The target is a putative bifunctional phosphatase/peptidyl-prolyl cis-trans isomerase from Eubacteriales.

Target sequence: MKRKALFFDIDGTLLVDASKELPKSAAAAITEARRAGHLIFINSGRTRCLMKDVEGKVPVDGYLCGCGTYIEAEGKALLHRKISAKRRMELQRAILACRLDGILEGPKVCTVQVGVSHMEEIEHVKNVVYKNQGLASADWNTEEVDFDKFCVLADENSDAESFLKILAPDMTAIDRGHGLYECVPTGYDKATAMEVILKHYGVAREDSYAFGDSMNDLAMIRYAGNSIIMEKHAKGLEPYATFITKDVEDDGIAWAFEKLHII

Starting nanobody, numbered sequentially along the chain: QVKLQQSGGGLVQPGGSLRLSCAASESIENSFVNGWYRQAPGNQRELVATIRRDDRTKYADSVKGRFTISRDNAKNTVYLQMNNLEPGDTAVYYCNLAGLGIGPGLRDYWGQGTQVTVSS

Backbone model:
């Protein structure tokens, strides 16, 4: 049996969104696949520091973080795309000047602008969504922040058009809808992360398996040799899926592993 | 995974009213935005209305003044009150919940769809 490489998004694919629980069936299937010699990776938009709350829940061979900007296998960094200090300061100031707000996502900590945001949604993210993650704060006009990527929110008072021009050409904004932009170094995505891993382990693309459910998984779903989407998924993924499985709450990971003869 | 269960559609005469409901399997109190979309045969899905966490609303021009989006956080339910219905409102209506999570954890969840038919 050829070695397979399996790549998973986290929320809504591996973990139940609300409870953050890994279904017992998925844990058992992943364990069996690893015993068979297959490789298991998380492939996420989250930066490395945000993986601590999933470590120990999912037995994996590595973490593909920050939309391909940081790649770790067996405890060793294979790739870490750094934004220069000068460029980070430019981006920090541009966010404020264009009246956006958001989160700077670093390898060791995520950082917010000091004070109370002019956007209620950002205050909710800071105080509720990130409650247990540990956020740093800094004055983005004057303090250098170490980050690999970031997310910003625009509202009716924001100058998103000017901000998006400032990002080009070295940064790409992924329009997540509702004024949310996920901003990553150009040329990096979940598919480029998979490519690095497959080359590193000598695994053919046809033996790769990607699991996802939302449009931020599009790059890896298009790229993988075998593309698995959850029962409830973004419609735009369907043209590229080779298999549709059950939802995470309905043992969809284990069911797919059985039907695809991974285990 | 958040599950969205829709109800309240059907057949109605021009000038009539319908109230669509969308019940979520989990709390909607923390959702970033809730919305209603519709799709008529042969057309692309279009935005009808949205409501944000702070109750700011937005409506398509074609429904302003006739439709009202609202929510009841205690019942985890979003509503679309549709008044003065016209044959052009005939479509399948979809509710949407978008949530913000850790990192870029935006999740879009969609209901199963509810048929609204306004007789001509």
């Amino acid at each position: 049996m050829k070695r397979k490489a399996l790549f998973f998004d986290i929320d809504g694919t591996l973990l139940v969104d609300a409870s953050k629980e890994l279904p017992k069936s998925a844990a058992a299937a992943i364990t069996e696949a690893r015993r068979a010699g297959h490789l298991i990776f998380i492939n996420s938009g989250r930066t490395r520091c945000l993986m601590k709350d999933v470590e120990g829940k999912v037995p994996v061979d590595g973490y593909l973080c920050g939309c391909g900007t940081y790649i770790e296998a067996e405890g060793k960094a294979l790739l870490h795309r750094k934004i220069s200090a000068k460029r980070r300061m430019e981006l920090q100031r541009a966010i404020l000047a264009c009246r956006l707000d958001g989160i700077l996502e670093g390898p060791k900590v995520c950082t917010v602008q000091v004070g109370v945001s002019h956007m209620e949604e950002i205050e909710h993210v800071k105080n509720v969504v990130y409650k247990n993650q540990g956020l740093a704060s800094a004055d983005w006009n004057t303090e250098e922040v170490d980050f690999d990527k970031f997310c910003v929110l625009a509202d009716e008072n924001s100058d998103a058009e000017s901000f998006l021009k400032i990002l080009a050409p070295d940064m790409t904004a992924i329009d997540r809808g509702h004024g949310l932009y996920e901003c990553v170094p150009t040329g990096y995505d979940k598919a480029t992360a998979m490519e690095v891993i497959l080359k590193h382990y000598g695994v053919a693309r046809e033996d790769s398996y990607a699991f996802g459910d939302s449009m931020n998984d599009l790059a890896m779903i298009r790229y993988a040799g075998n593309s698995i989407i959850m029962e409830k998924h973004a419609k735009g993924l369907e043209p590229y899926a080779t298999f549709i499985t059950k939802d995470v709450e309905d043992d969809g990971i284990a069911w797919a592993f059985e039907k695809l003869h991974i285990i | 995974q958040v599950k969205l269960q829709q109800s309240g559609g059907g057949l109605v005469q021009p000038g009539g009213s319908l109230r669509l409901s969308c019940a979520a399997s989990e709390s909607i109190e923390n959702s970033f935005v809730n919305g209603w979309y519709r799709q008529a045969p042969g057309n692309q899905r279009e935005l009808v209305a949205t409501i944000r966490r702070d109750d700011r609303t937005k409506y398509a021009d074609s429904v302003k003044g006739r439709f009202t989006i609202s929510r009841d956080n205690a019942k985890n339910t979003v509503y679309l009150q549709m008044n003065n219905l016209e044959p052009g409102d005939t479509a399948v209506y979809y509710c949407n919940l978008a949530g913000l999570g850790i990192g870029p954890g935006l999740r879009d969840y969609w209901g199963q769809g509810t048929q609204v038919t306004v007789s001509s």

Every structure and binding outcome here is a computational estimate based on predicted interfaces; none of it has been measured.

The first candidate carries Phe32→Leu + Gly105→Arg + Arg107→Tyr. In the parent sequence, Phe32 in CDR1 packs against target Glu121, Leu153 and His178. In CDR3, Gly105 makes only slight contact with target Arg176, while Arg107 forms a salt bridge with target Asp213. Binding after these mutations is predicted to be about the same, so the parent sequence stays. Leu32 keeps only the Glu121 contact and Tyr107 packs on Asp17, but Arg105 now pairs with Asp213. Perhaps the positive charge is relocated rather than lost, though the three mutations can't be separated.

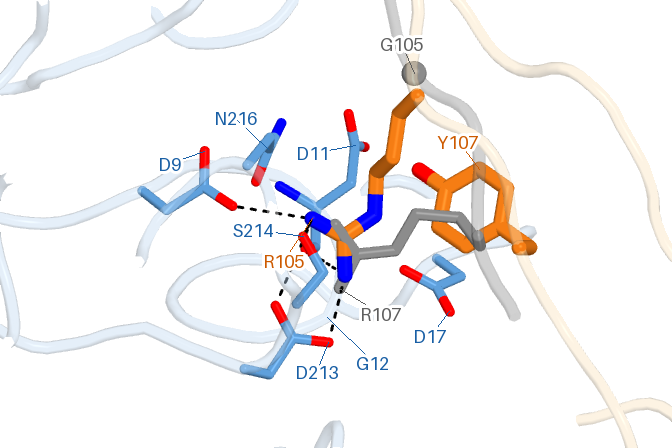
Gly105→Arg and Arg107→Tyr, with old side chains in gray, new ones in orange and target residues, including Asp11, Asp17 and Asp213, in blue. In every panel, a dashed line is a polar contact in that particular model; the discussion ignores those that don't recur across predictions.

Next is Glu26→Pro + Arg53→Glu. Glu26, in CDR1, grazes target Ala18. Arg53, in CDR2, packs on target His124 and hydrogen-bonds to it. What this pair produces, where the target is concerned, is essentially unaltered predicted binding, and the parent sequence is kept. Glu53 still packs on His124 without the hydrogen bond, and Pro26 has no steady contact. The backbone of binder Glu29 gains a hydrogen bond to His124, which may offset the one lost.

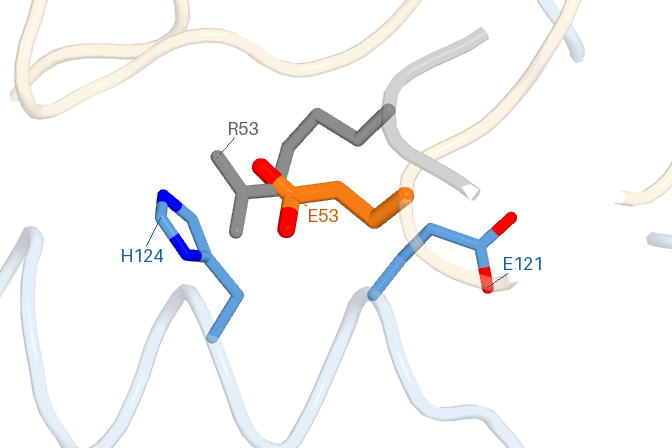
Arg53→Glu beside target Glu121 and His124.

Tyr109→Phe removes a single hydroxyl near the end of CDR3, the group that lets Tyr109 hydrogen-bond to target Asp17. What happens to predicted binding with this mutation is that it stays put, more or less, and the parent sequence is unchanged. Phe109 has no steady target contact. The inference is that the Asp17 hydrogen bond contributes little here.

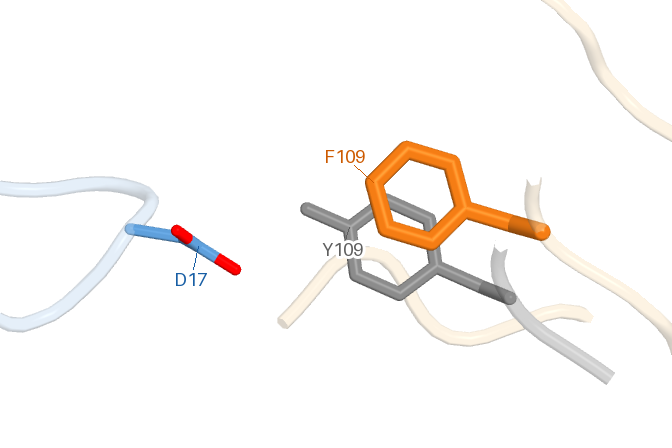
Tyr109→Phe beside target Asp17.

Gly103→Ser adds a small polar side chain in CDR3, where Gly103 already makes a backbone hydrogen bond to target Tyr130. Under this mutation, the predicted affinity of the binder moves upward, and Ser103 joins the parent sequence. The Tyr130 bond remains, while the new side chain hydrogen-bonds to target Glu105, Lys149 and the backbone of Gly45, and packs on Arg46. A small hydroxyl among polar partners is the likely reason.

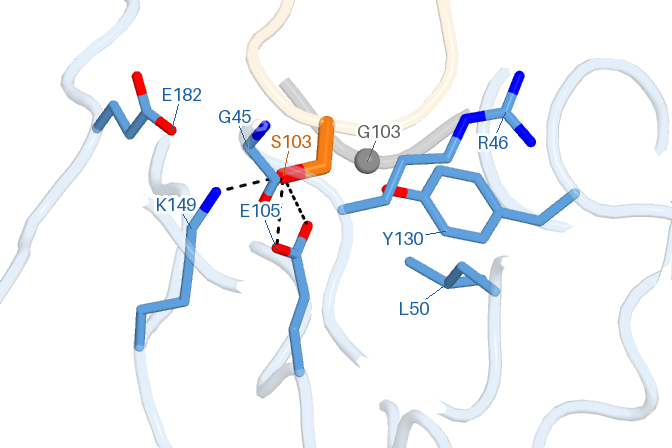
Gly103→Ser with target Gly45, Arg46, Glu105, Tyr130 and Lys149.

Arg53→Tyr swaps charge for an aromatic ring in CDR2. In the current parent sequence, Arg53 forms a salt bridge with target Glu120, and packs on and hydrogen-bonds to His124. Following this mutation, binding to the target is predicted to be greatly reduced, so Arg53 remains. Tyr53 packs on Glu121 and His124 and hydrogen-bonds to the backbone of Glu120 and Glu121. Losing the salt bridge may matter, but these contacts don't account for so large a drop.

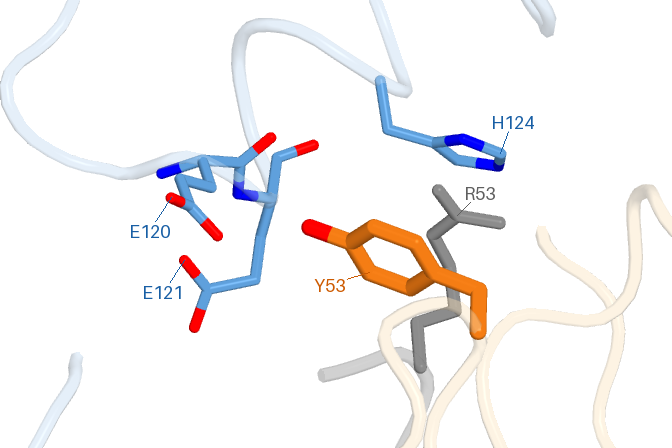
Arg53→Tyr with target Glu120, Glu121 and His124.

Arg53→Lys keeps the positive charge at the same position, facing the same Glu120 and His124. Arg53→Lys against the target: strongly unfavorable, by prediction, and the parent sequence holds. The model doesn't place this complex reliably enough to read contacts from it, so the cause stays open. Keeping the charge is evidently not sufficient in the prediction.

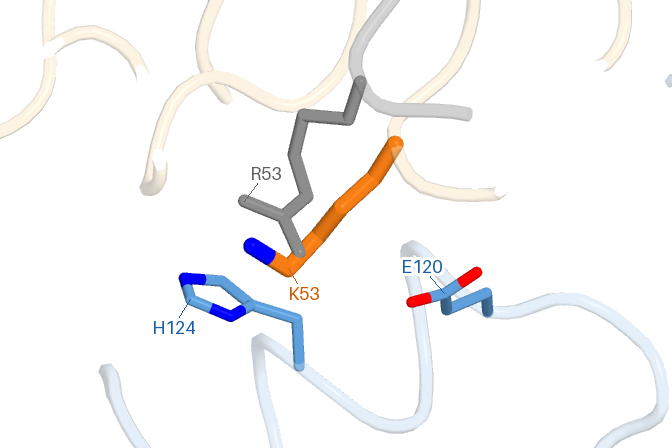
Arg53→Lys with target Glu120 and His124.

Arg107→Lys + Tyr109→Arg changes two CDR3 positions facing acidic residues. Arg107 pairs with target Asp213 and hydrogen-bonds to the backbone of Asp11; Tyr109 hydrogen-bonds to Asp17. Binding after this pair is predicted to be weaker, and neither mutation is kept. Lys107 forms salt bridges with Asp9 and Asp213, and Arg109 forms one with Asp17. However, the whole binder shifts on the target, and binder Ile102 loses its packing on Arg46, Leu50 and Gln133. That lost packing may outweigh the new charge pairs.

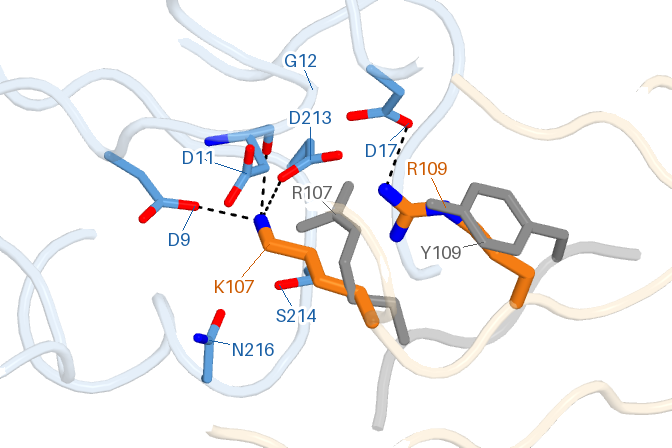
Arg107→Lys and Tyr109→Arg with target Asp9, Asp11, Asp17 and Asp213.

Ser31→Ile puts a greasy side chain in CDR1, at a position with no steady target contact. What this mutation produces is tighter predicted binding, and Ile31 enters the parent sequence. Ile31 itself still has no steady contact. Nearby, Asn30 now packs on target Val129 and Phe32 on Leu180, so the effect may be indirect; the contacts don't settle it.

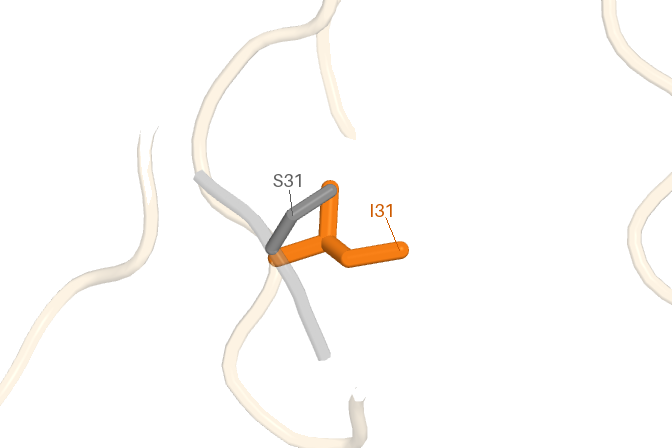
Ser31→Ile, with no target residue close enough to be drawn.

Asp54→Ser removes a negative charge in CDR2 that sits close to target Glu120 and Glu121, where like charges should repel. What happens to predicted binding is that it hardly changes, and the parent sequence retains Asp54. Ser54 packs on Glu120 and hydrogen-bonds to Glu121, but binder Arg56 loses its salt bridge with Glu121. The gain and the loss may roughly cancel.

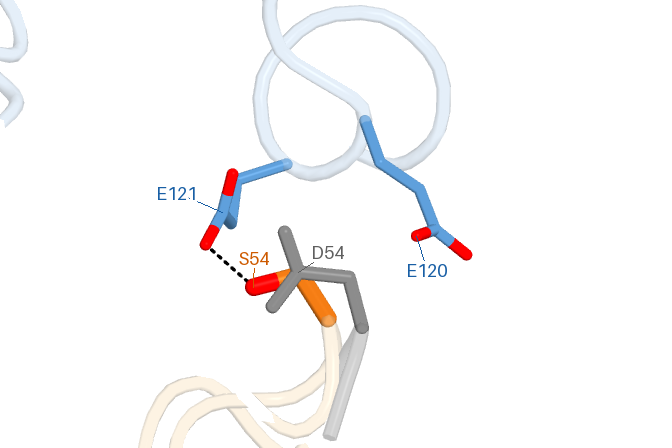
Asp54→Ser with target Glu120 and Glu121.

Arg107→Tyr is now tried alone. In this parent sequence, Arg107 forms salt bridges with target Asp17 and Asp213 and hydrogen-bonds to the backbone of Asp11. Under this mutation, the predicted affinity moves downward, and Arg107 stays. Tyr107 only packs on Asp17. The probable reason is that a neutral ring can't replace a positive charge between acidic residues.

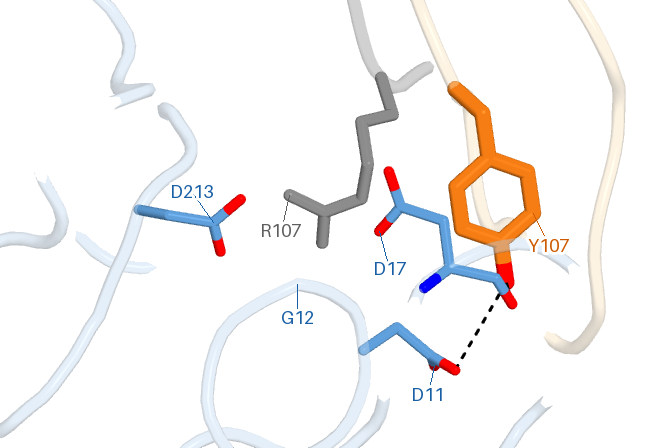
Arg107→Tyr with target Asp11, Asp17 and Asp213.

Arg53→Asp + Ser103→Gly + Arg107→Phe alters three contact positions together: Arg53 at His124, Ser103 at Glu105, Lys149 and Tyr130, and Arg107 at Asp11, Asp17 and Asp213. Following these mutations, binding is predicted to be greatly reduced, and the parent sequence is untouched. No reliable placement comes out of the model, so no new contacts can be described. Two positive charges and the Ser103 hydroxyl disappear together, and the blame can't be divided.

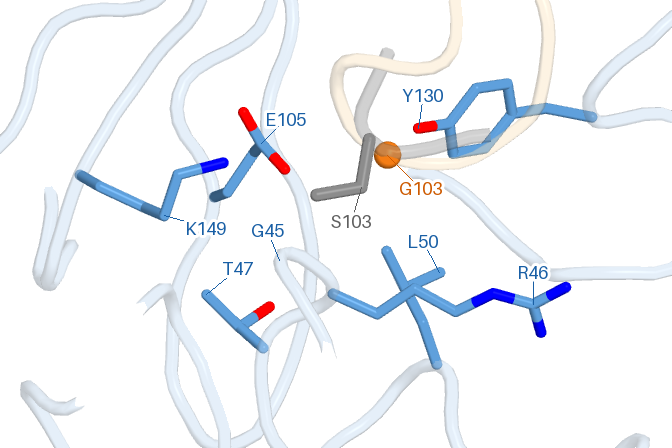
Ser103→Gly with target Gly45, Arg46, Glu105, Tyr130 and Lys149.

Arg53→Tyr returns, this time alongside Ser103 and Ile31. Arg53 here packs on and hydrogen-bonds to target His124. Arg53→Tyr against the target: unfavorable again by prediction, and Arg53 survives. Tyr53 packs on Glu121 and His124, but binder Glu29 loses its backbone hydrogen bond to His124 and Phe32 its packing on Leu153. Those losses next door may explain the result.

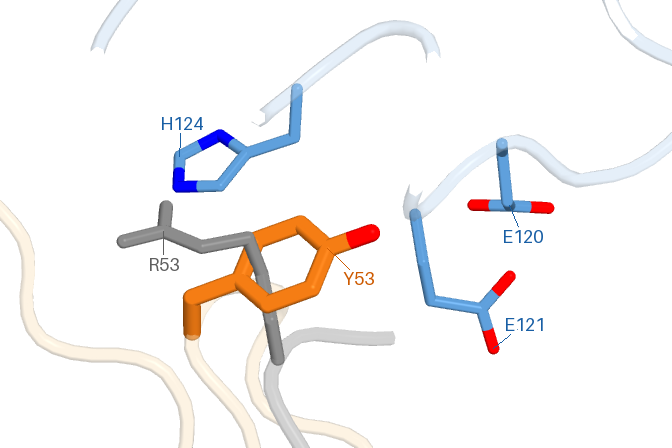
Arg53→Tyr with target Glu120, Glu121 and His124.

Arg52→Leu + Arg53→Tyr + Asp54→Ser rewrites the CDR2 tip. Arg52 forms a salt bridge with target Glu121 and contacts His178, Arg53 contacts His124, and Asp54 sits near Glu120 and Glu121. Binding after the triple mutation is predicted to be stronger, and all three are carried forward. Leu52 packs on Glu121, Tyr53 on Glu120, Glu121 and His124, and Ser54 hydrogen-bonds to Glu121. Since Tyr53 alone looks worse and Ser54 alone neutral, the benefit likely depends on Leu52 or on the combination.

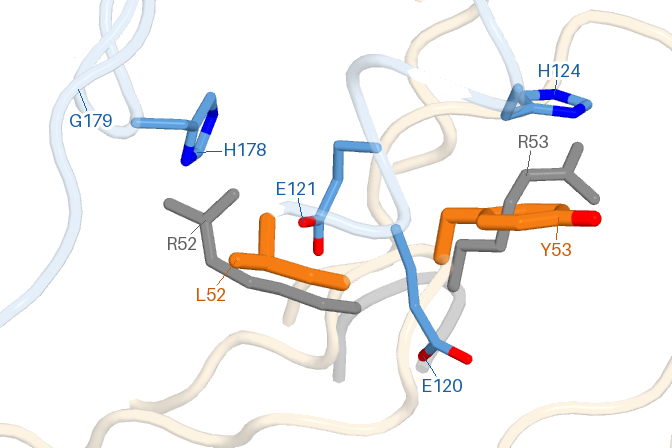
Arg52→Leu and Arg53→Tyr with target Glu120, Glu121, His124 and His178.

Leu100→Ile + Pro104→Gly changes two CDR3 positions. Leu100 lightly touches target Val125, Val129 and Leu180; Pro104 packs on Cys151, Leu180 and Glu182. What this pair produces is tighter predicted binding, and both mutations are adopted. Ile100 packs more firmly on Val125 and Leu180, while Gly104 makes only slight contacts. Better hydrophobic packing by Ile100 is a plausible reason, but the two aren't separated.

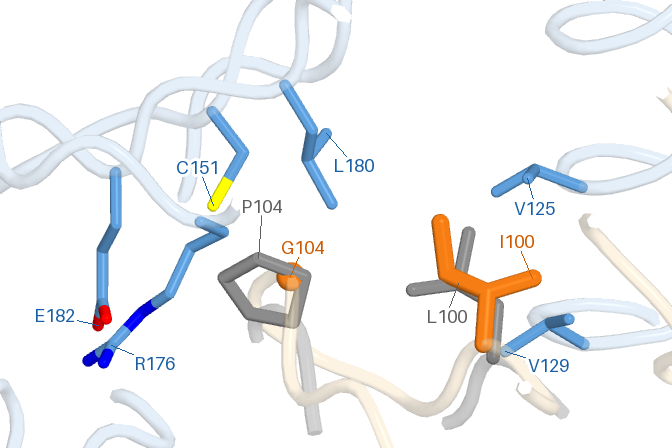
Leu100→Ile and Pro104→Gly with target Val125, Cys151, Leu180 and Glu182.

That last candidate is the overall best, predicted to bind far better than the starting nanobody. It carries Ser31→Ile, Arg52→Leu, Arg53→Tyr, Asp54→Ser, Leu100→Ile, Gly103→Ser and Pro104→Gly.

Final sequence: QVKLQQSGGGLVQPGGSLRLSCAASESIENIFVNGWYRQAPGNQRELVATILYSDRTKYADSVKGRFTISRDNAKNTVYLQMNNLEPGDTAVYYCNLAGIGISGGLRDYWGQGTQVTVSS

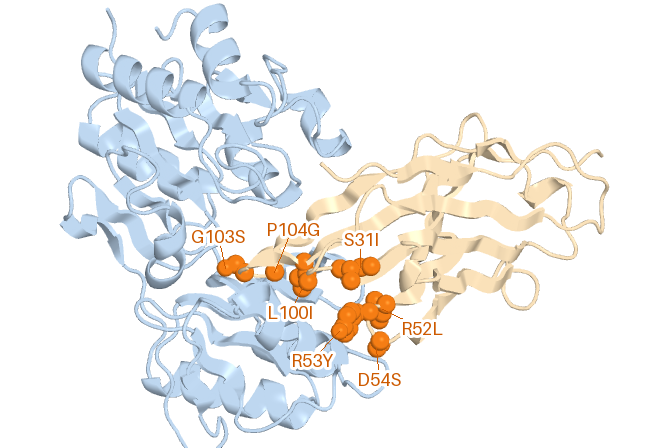
The whole final complex, with the target pale blue, the binder pale orange and the side chains that differ from the start shown as orange spheres.

So what does this target want? In CDR3, the predictions favor a small hydroxyl at 103, facing Glu105 and Tyr130, and arginine at 107, among Asp11, Asp17 and Asp213. Tyrosine alone at 107 is unfavorable, though it was neutral alongside Arg105 and Leu32. The hydroxyl at 109 looks dispensable. Ile100 with Gly104 is favored as a pair, and Ile102 fills a patch around Leu50 and Tyr130, though it was never varied.

In CDR1, isoleucine at 31 is favored without a clear contact to explain it. In CDR2, Leu52, Tyr53 and Ser54 are favored as a set against Glu120, Glu121 and His124. The predictions advise against putting tyrosine or lysine at 53 while Arg52 and Asp54 remain, and against judging a mutation by its own new contacts when its neighbors may lose theirs.